User: An aspartate stands out in a loop beside a helix on my target, the tail terminator from unclassified Caudoviricetes. Its sequence is: MSTPTAAGPFNELLAGLYATLDTGLDSAGVYDDVPERITKPYVTMGEMFSIPDNWHGGFGWDILFTTHVWTKARGFKSAVDIANEIIALLDHKRLAIDLPDSWSIVSIRFVQLQTLRDPDPEIRHVPVQFRIVIHQEV

The starting nanobody is: DVQLVESGGGVVQPGGSLRLSCVASGYTYSAGLMGWYRQAPGKEREKVAHILRPGDTLYADSAKGRFTISRDESKNTVYLQMNSLRPEDTAAYYCRAYFSDLAKFYWGQGTLVTVSS

The predicted pose of the binder on its target:
């Protein structure tokens, strides 16, 4: 029986999500921190926010995860195409995300995407958000 | 230390078949994500086929319908069955695996596939 951790699963989850996206995306590289020389299009790993867990017992986390698509184009088509690849790789794909045995994803669901213009008119930005429920294994 | 060793490459005629194998050793747990990349001379390395922990598969468009990825967890081995081979499939084929307890990808040394008449 495992003891709950104060740090939660954030590093393990981020690494697993990165591995799935890096392997599965055809049209863009995936970065946690974008190297200076890398040009668009690319995908960045973004924010994780903990949501109050409605589960009893304190062994679970309800997380909002956002990943960001960045393209250099005068329109949103290419950014949305990449976003759709991300959704296909993650939405309802809890078992495709490899985690250490101490953690398992209960559900992963697409929440929303936004189409955001950048002050640079050639840049398009599409954040893609997922809700992830994850439990510590006992 | 984790080692990935590919085998099964060779020379075949167009329309032929080959079966590549990749054995992972030096680590207690099986990889959750394994797959194949290839690199033709003068070209960038590209994805070919990948298999995820529950057995879900991802194929590049160039591989769909012709290549099949599978694995034998008891042997910690991933396979790529390549059918209907074409000259453009000529490349070095590399195995890649992700180990979640190490949070790290590993690469094999590669095995050469040549498709020529």
């Amino acid at each position: 029986m495992s003891t709950p951790t104060a740090a939660g699963p954030f590093n393990e989850l981020l690494a697993g999500l990165y591995a799935t996206l890096d392997t599965g995306l055809d049209s863009a590289g995936v970065y946690d921190d974008v190297p200076e020389r890398i040009t668009k299009p690319y995908v960045t790993m973004g924010e994780m926010f903990s949501i109050p867990d409605n589960w009893h017992g304190g062994f679970g986390w309800d997380i909002l995860f956002t990943t960001h698509v960045w393209t250099k184009a005068r329109g949103f088509k290419s950014a949305v195409d990449i976003a759709n690849e991300i959704i296909a790789l993650l939405d309802h794909k809890r078992l495709a995300i490899d985690l250490p045995d101490s953690w398992s994803i209960v559900s992963i669901r697409f929440v929303q995407l936004q189409t955001l213009r950048d002050p640079d008119p050639e840049i398009r930005h599409v954040p893609v958000q997922f809700r992830i429920v994850i439990h510590q294994e006992v | 230390d984790v080692q990935l060793v590919e085998s099964g490459g060779g020379v075949v005629q167009p329309g032929g078949s080959l079966r590549l194998s990749c054995v992972a050793s030096g680590y207690t747990y099986s990889a959750g994500l394994m797959g194949w990349y290839r690199q033709a001379p003068g070209k960038e390395r590209e994805k070919v086929a990948h298999i995820l922990r529950p057995g879900d598969t991802l194929y590049a468009d160039s591989a769909k319908g012709r290549f099949t990825i599978s694995r034998d967890e008891s042997k910690n081995t991933v396979y790529l069955q390549m059918n209907s081979l074409r000259p453009e499939d000529t490349a070095a084929y590399y195995c890649r695996a992700y180990f979640s307890d190490l949070a790290k990808f590993y690469w094999g040394q590669g095995t050469l596939v040549t498709v020529s008449s």

Where do they meet?

Model: Numbering each chain sequentially, that aspartate is the target's D98, which pairs with the binder's R53. The binder also covers the target's helix around A19 and T23. All structures and effects here are computed from models of the interface, not measured.

User: What does A to L at position 103 do?

Model: The binder's A103, in CDR3, only grazes the target's A15. The predicted effect is positive, and this candidate becomes the baseline. Leucine lies against the target's E12 and A15, probably covering helix surface that alanine cannot reach.

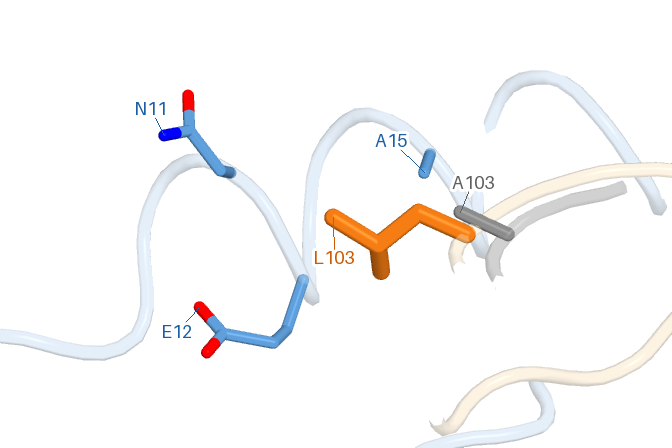
A to L at position 103, with the old side chain gray, the new one orange and target N11, E12 and A15 blue. Here and below, any dashes link polar atoms that lie close in one sampled model; some don't hold up in repeat predictions, and the text doesn't count them.

User: And P to E at position 54?

Model: This CDR2 proline rests on the target's L95. The predicted effect is neutral, so the baseline stays. Glutamate touches the target's L95 and A96, suggesting that contact here doesn't require a ring.

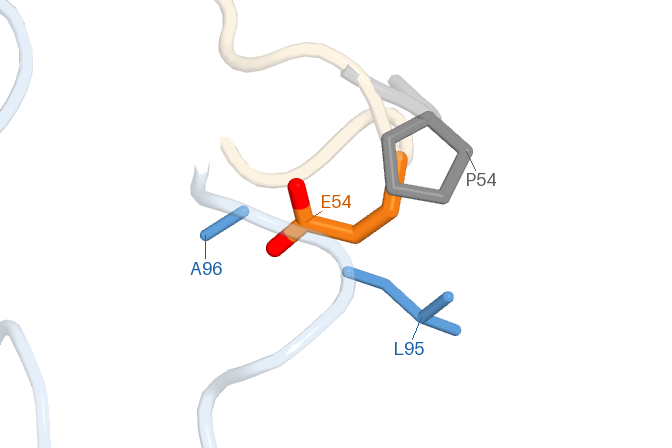
P to E at position 54, with target L95 and A96.

User: R to H at position 53?

Model: In the baseline, this arginine just brushes the target's L95, A96 and D98. The change has a strongly negative predicted effect. No reliable binding arrangement emerges; perhaps the acidic D98 favors arginine's reach and charge.

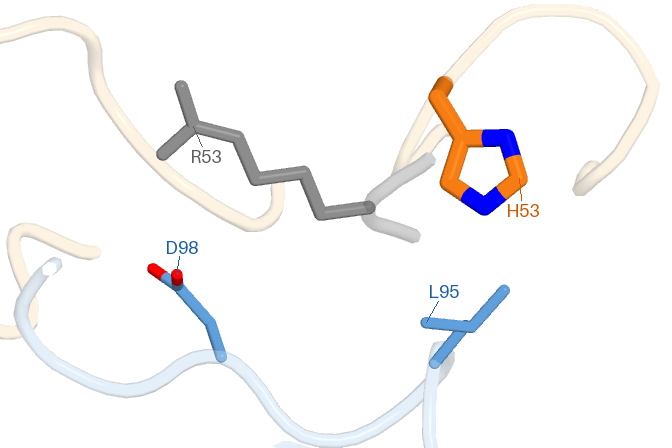
R to H at position 53, overlaid on the earlier pose, with target L95 and D98.

User: What about L to A at position 58?

Model: The leucine sits against the target's G24. The prediction is sharply negative. Alanine keeps no consistent contact and the binder shifts, possibly because a methyl group cannot fill the space over glycine.

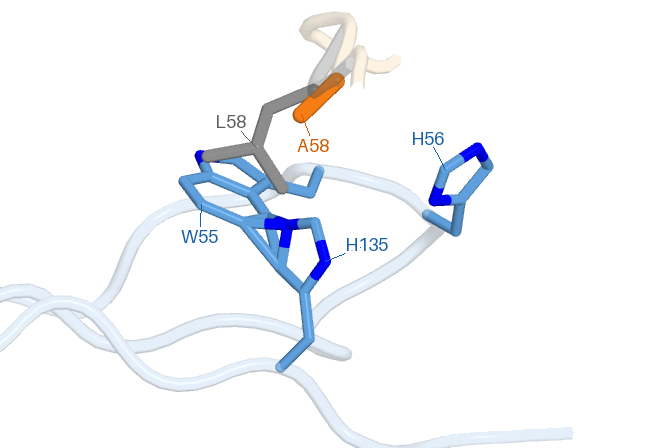
L to A at position 58, with the old binder overlaid on the new pose, and target W55, H56 and H135.

User: L to F at position 103, with F to M at position 105?

Model: The binder's L103 meets the target's E12 and A15, while its F105 covers Y18 and A19. Together the changes have a large negative predicted effect. The binder's placement becomes uncertain, and neither change can be blamed alone.

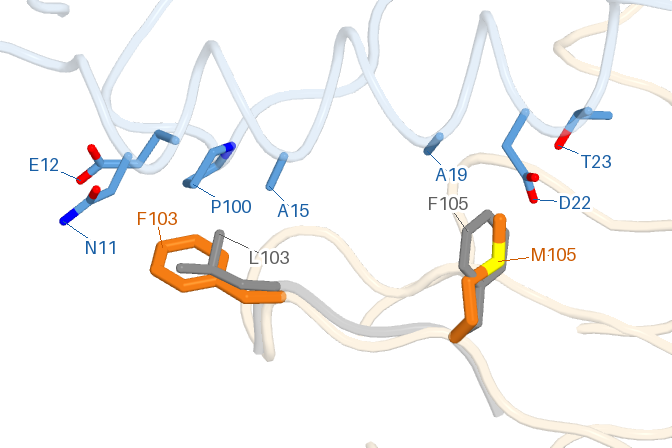
L to F at position 103 and F to M at position 105, with target N11, E12, A15, A19, D22, T23 and P100.

User: L to I at position 33, plus F to S at position 99?

Model: The binder's L33, in CDR1, touches the target's T23; its F99 has no stable contact. The predicted effect is positive, and both changes enter the baseline. Isoleucine spans the target's A19 and T23, while serine makes no lasting contact. The binder's R53 now lies against the target's A96 and D98 and hydrogen-bonds to the L95 backbone. Closer packing may explain the gain, but the credit can't be divided.

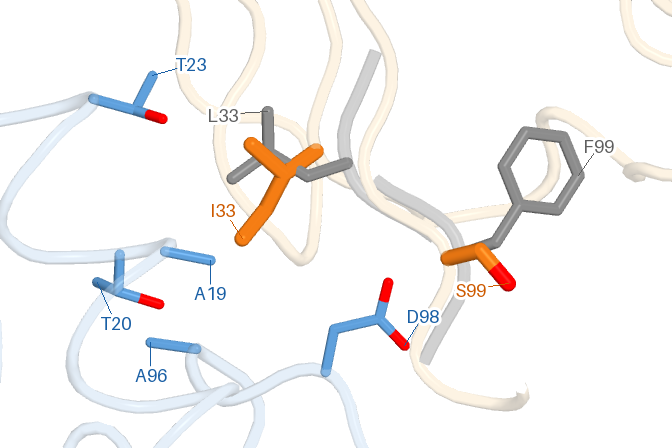
L to I at position 33 and F to S at position 99, with target A19, T20, T23, A96 and D98.

User: P to E at position 54, now with L to F at position 58?

Model: The old residues contact the target's L95 and G24, respectively. This pair comes out negative in the prediction. Glutamate adds the target's A96, and phenylalanine moves to its D26. Despite new bonds elsewhere, the binder's K47 loses its hydrogen bond to the target's D22 backbone and its packing against T23, which may outweigh them.

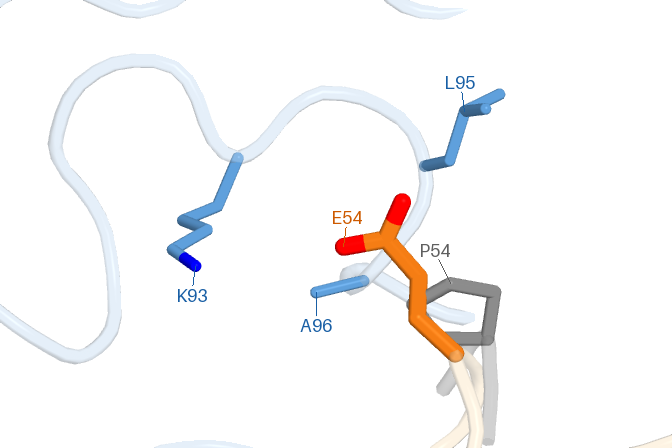
P to E at position 54, with target K93, L95 and A96.

User: And L to F at position 58 alone?

Model: Again the leucine starts against the target's G24. The predicted effect is strongly negative. Phenylalanine finds no steady partner, and the binder's R53 and Y98 lose hydrogen bonds to the target's backbone. With alanine also faring poorly, this spot seems to suit a medium-sized side chain.

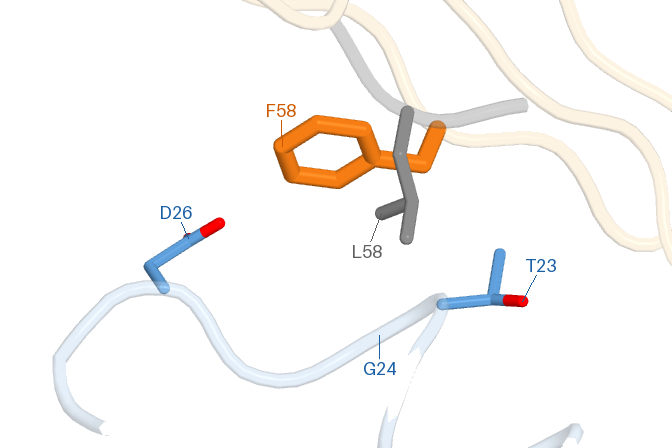
L to F at position 58, with target T23, G24 and D26.

User: D to S at position 101?

Model: The binder's aspartate skims the target's P100. The predicted effect is negligible, leaving the baseline in place. Serine loses that faint contact, which apparently matters little.

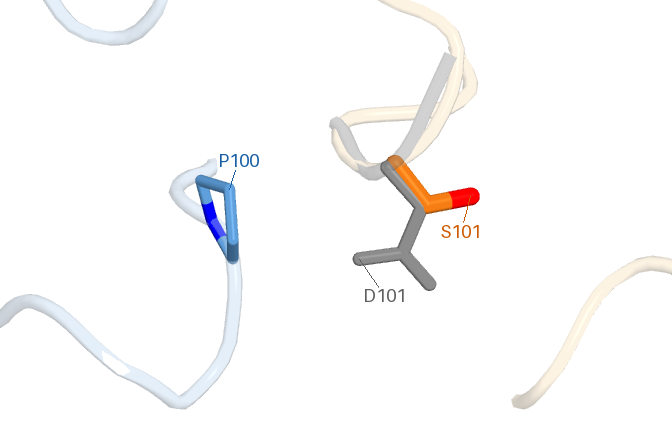
D to S at position 101, with target P100.

User: H to F at position 50, with Y to P at position 98?

Model: The histidine rests on the target's T23. The tyrosine covers the target's A15, G16, A19 and D98, and hydrogen-bonds to the G16 backbone. A large negative effect is predicted, with no dependable model of the complex. Both changes remove hydrogen-bonding groups, and proline may distort CDR3, so either could be responsible.

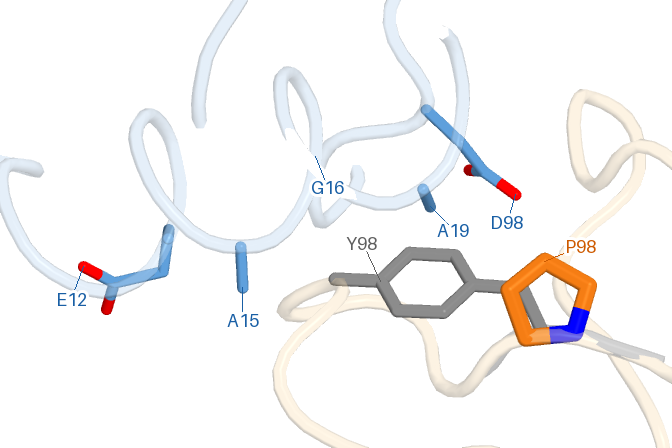
Y to P at position 98, overlaid on the earlier pose, with target E12, A15, G16, A19 and D98.

User: F to W at position 105?

Model: The phenylalanine lies across the target's Y18 and A19. Here the predicted effect is heavily negative. Tryptophan retains only A19, and although salt bridges form elsewhere, the binder's R96 and R53 lose hydrogen bonds to the target's T23 and L95. The larger ring probably disturbs the fit.

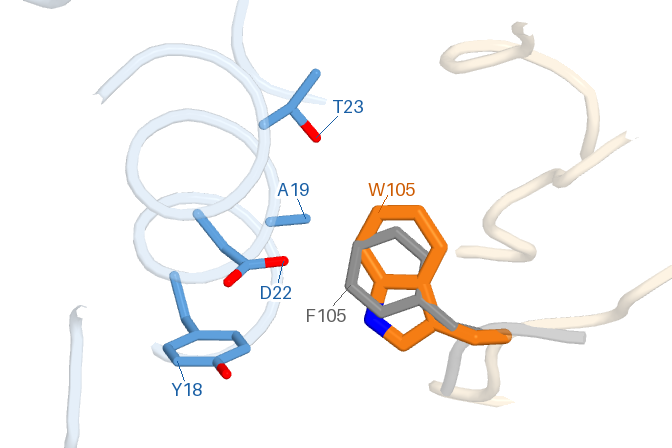
F to W at position 105, with target Y18, A19, D22 and T23.

User: R to A at position 53, with Y to E at position 98?

Model: The arginine holds the target's loop at L95, A96 and D98; the tyrosine bridges its helix and D98. The predicted effect is severely negative, and the docking is unresolved. Lost packing could explain it, as could glutamate repelling the target's D98.

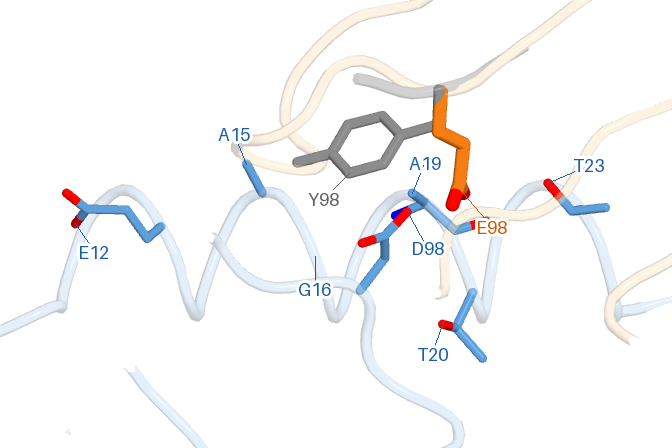
Y to E at position 98, overlaid on the earlier pose, with target E12, A15, G16, A19, T20, T23 and D98.

User: Y to F at position 29?

Model: This CDR1 tyrosine has no persistent target contact. The predicted effect is neutral, and the baseline stands. Phenylalanine has none either, so the hydroxyl looks dispensable.

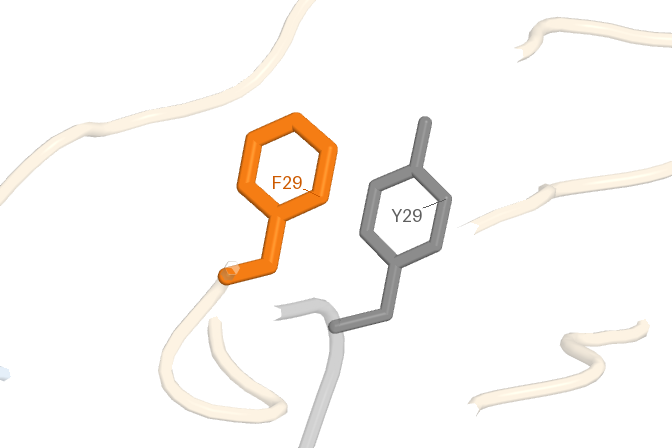
Y to F at position 29, with no target residue near enough to draw.

User: Y to T at position 98?

Model: This is the tyrosine over the target's A15, G16, A19 and D98. Replacing it has a strongly negative predicted effect. The model cannot place the binder with confidence. Like proline and glutamate, threonine lacks the broad aromatic ring that probably suits this patch of small helix residues.

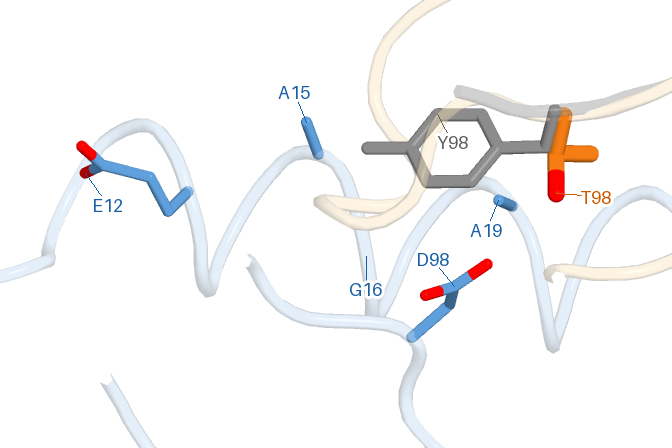
Y to T at position 98, overlaid on the earlier pose, with target E12, A15, G16, A19 and D98.

User: L to S at position 52?

Model: The leucine nestles against the target's T23 and G24. The prediction is deeply negative. No trustworthy arrangement appears, plausibly because small, polar serine leaves that surface uncovered.

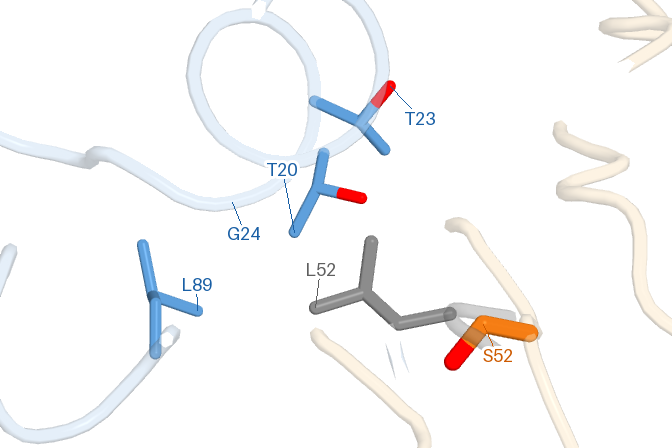
L to S at position 52, overlaid on the earlier pose, with target T20, T23, G24 and L89.

User: I to L at position 33, with L to A at position 103?

Model: The isoleucine contacts the target's A19 and T23, and the leucine its N11, E12 and A15. Restoring both starting residues has a large negative predicted effect. The binder has no settled position, suggesting that S99 does not sustain the gains without them.

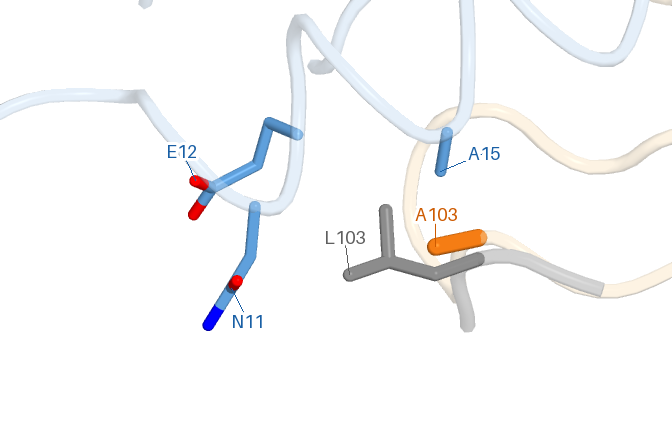
L to A at position 103, overlaid on the earlier pose, with target N11, E12 and A15.

User: S to H at position 100?

Model: The binder's serine touches the target's D98, L99 and P100, hydrogen-bonding to D98 and the L99 backbone. The predicted effect is essentially nil, so the baseline holds. Histidine keeps these interactions, which likely explains the tie.

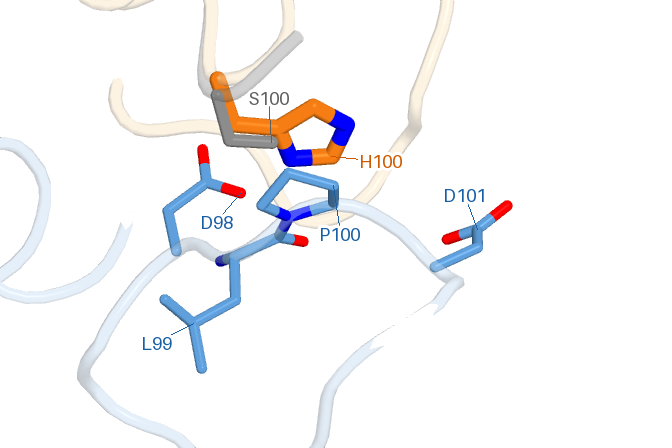
S to H at position 100, with target D98, L99, P100 and D101.

User: Which candidate is best overall?

Model: The baseline with I33, S99 and L103, predicted to be far better than the start: DVQLVESGGGVVQPGGSLRLSCVASGYTYSAGIMGWYRQAPGKEREKVAHILRPGDTLYADSAKGRFTISRDESKNTVYLQMNSLRPEDTAAYYCRAYSSDLLKFYWGQGTLVTVSS

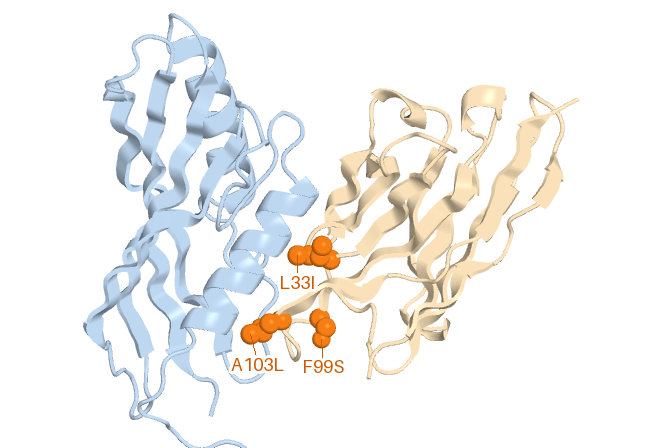
The final complex, with the target pale blue, the binder pale orange and the changed side chains as orange spheres.

User: What does this target want from a binder?

Model: Along the target's helix, the predictions favor closely fitted hydrophobic side chains: the binder's I33 and L103, the rings of Y98 and F105, and leucines at 52 and 58 over the target's G24. The binder's K47 and R96 supply polar bonds around the target's D22 and T23, though neither is varied here.

At the target's D98 loop, they favor arginine at binder position 53 and a hydrogen-bonding residue, serine or histidine, at 100. Binder positions 29, 54 and 101 tolerate the single changes tried. The predictions argue against shrinking the side chains at 52, 53, 58 or 98, and against larger rings at 58 or 105.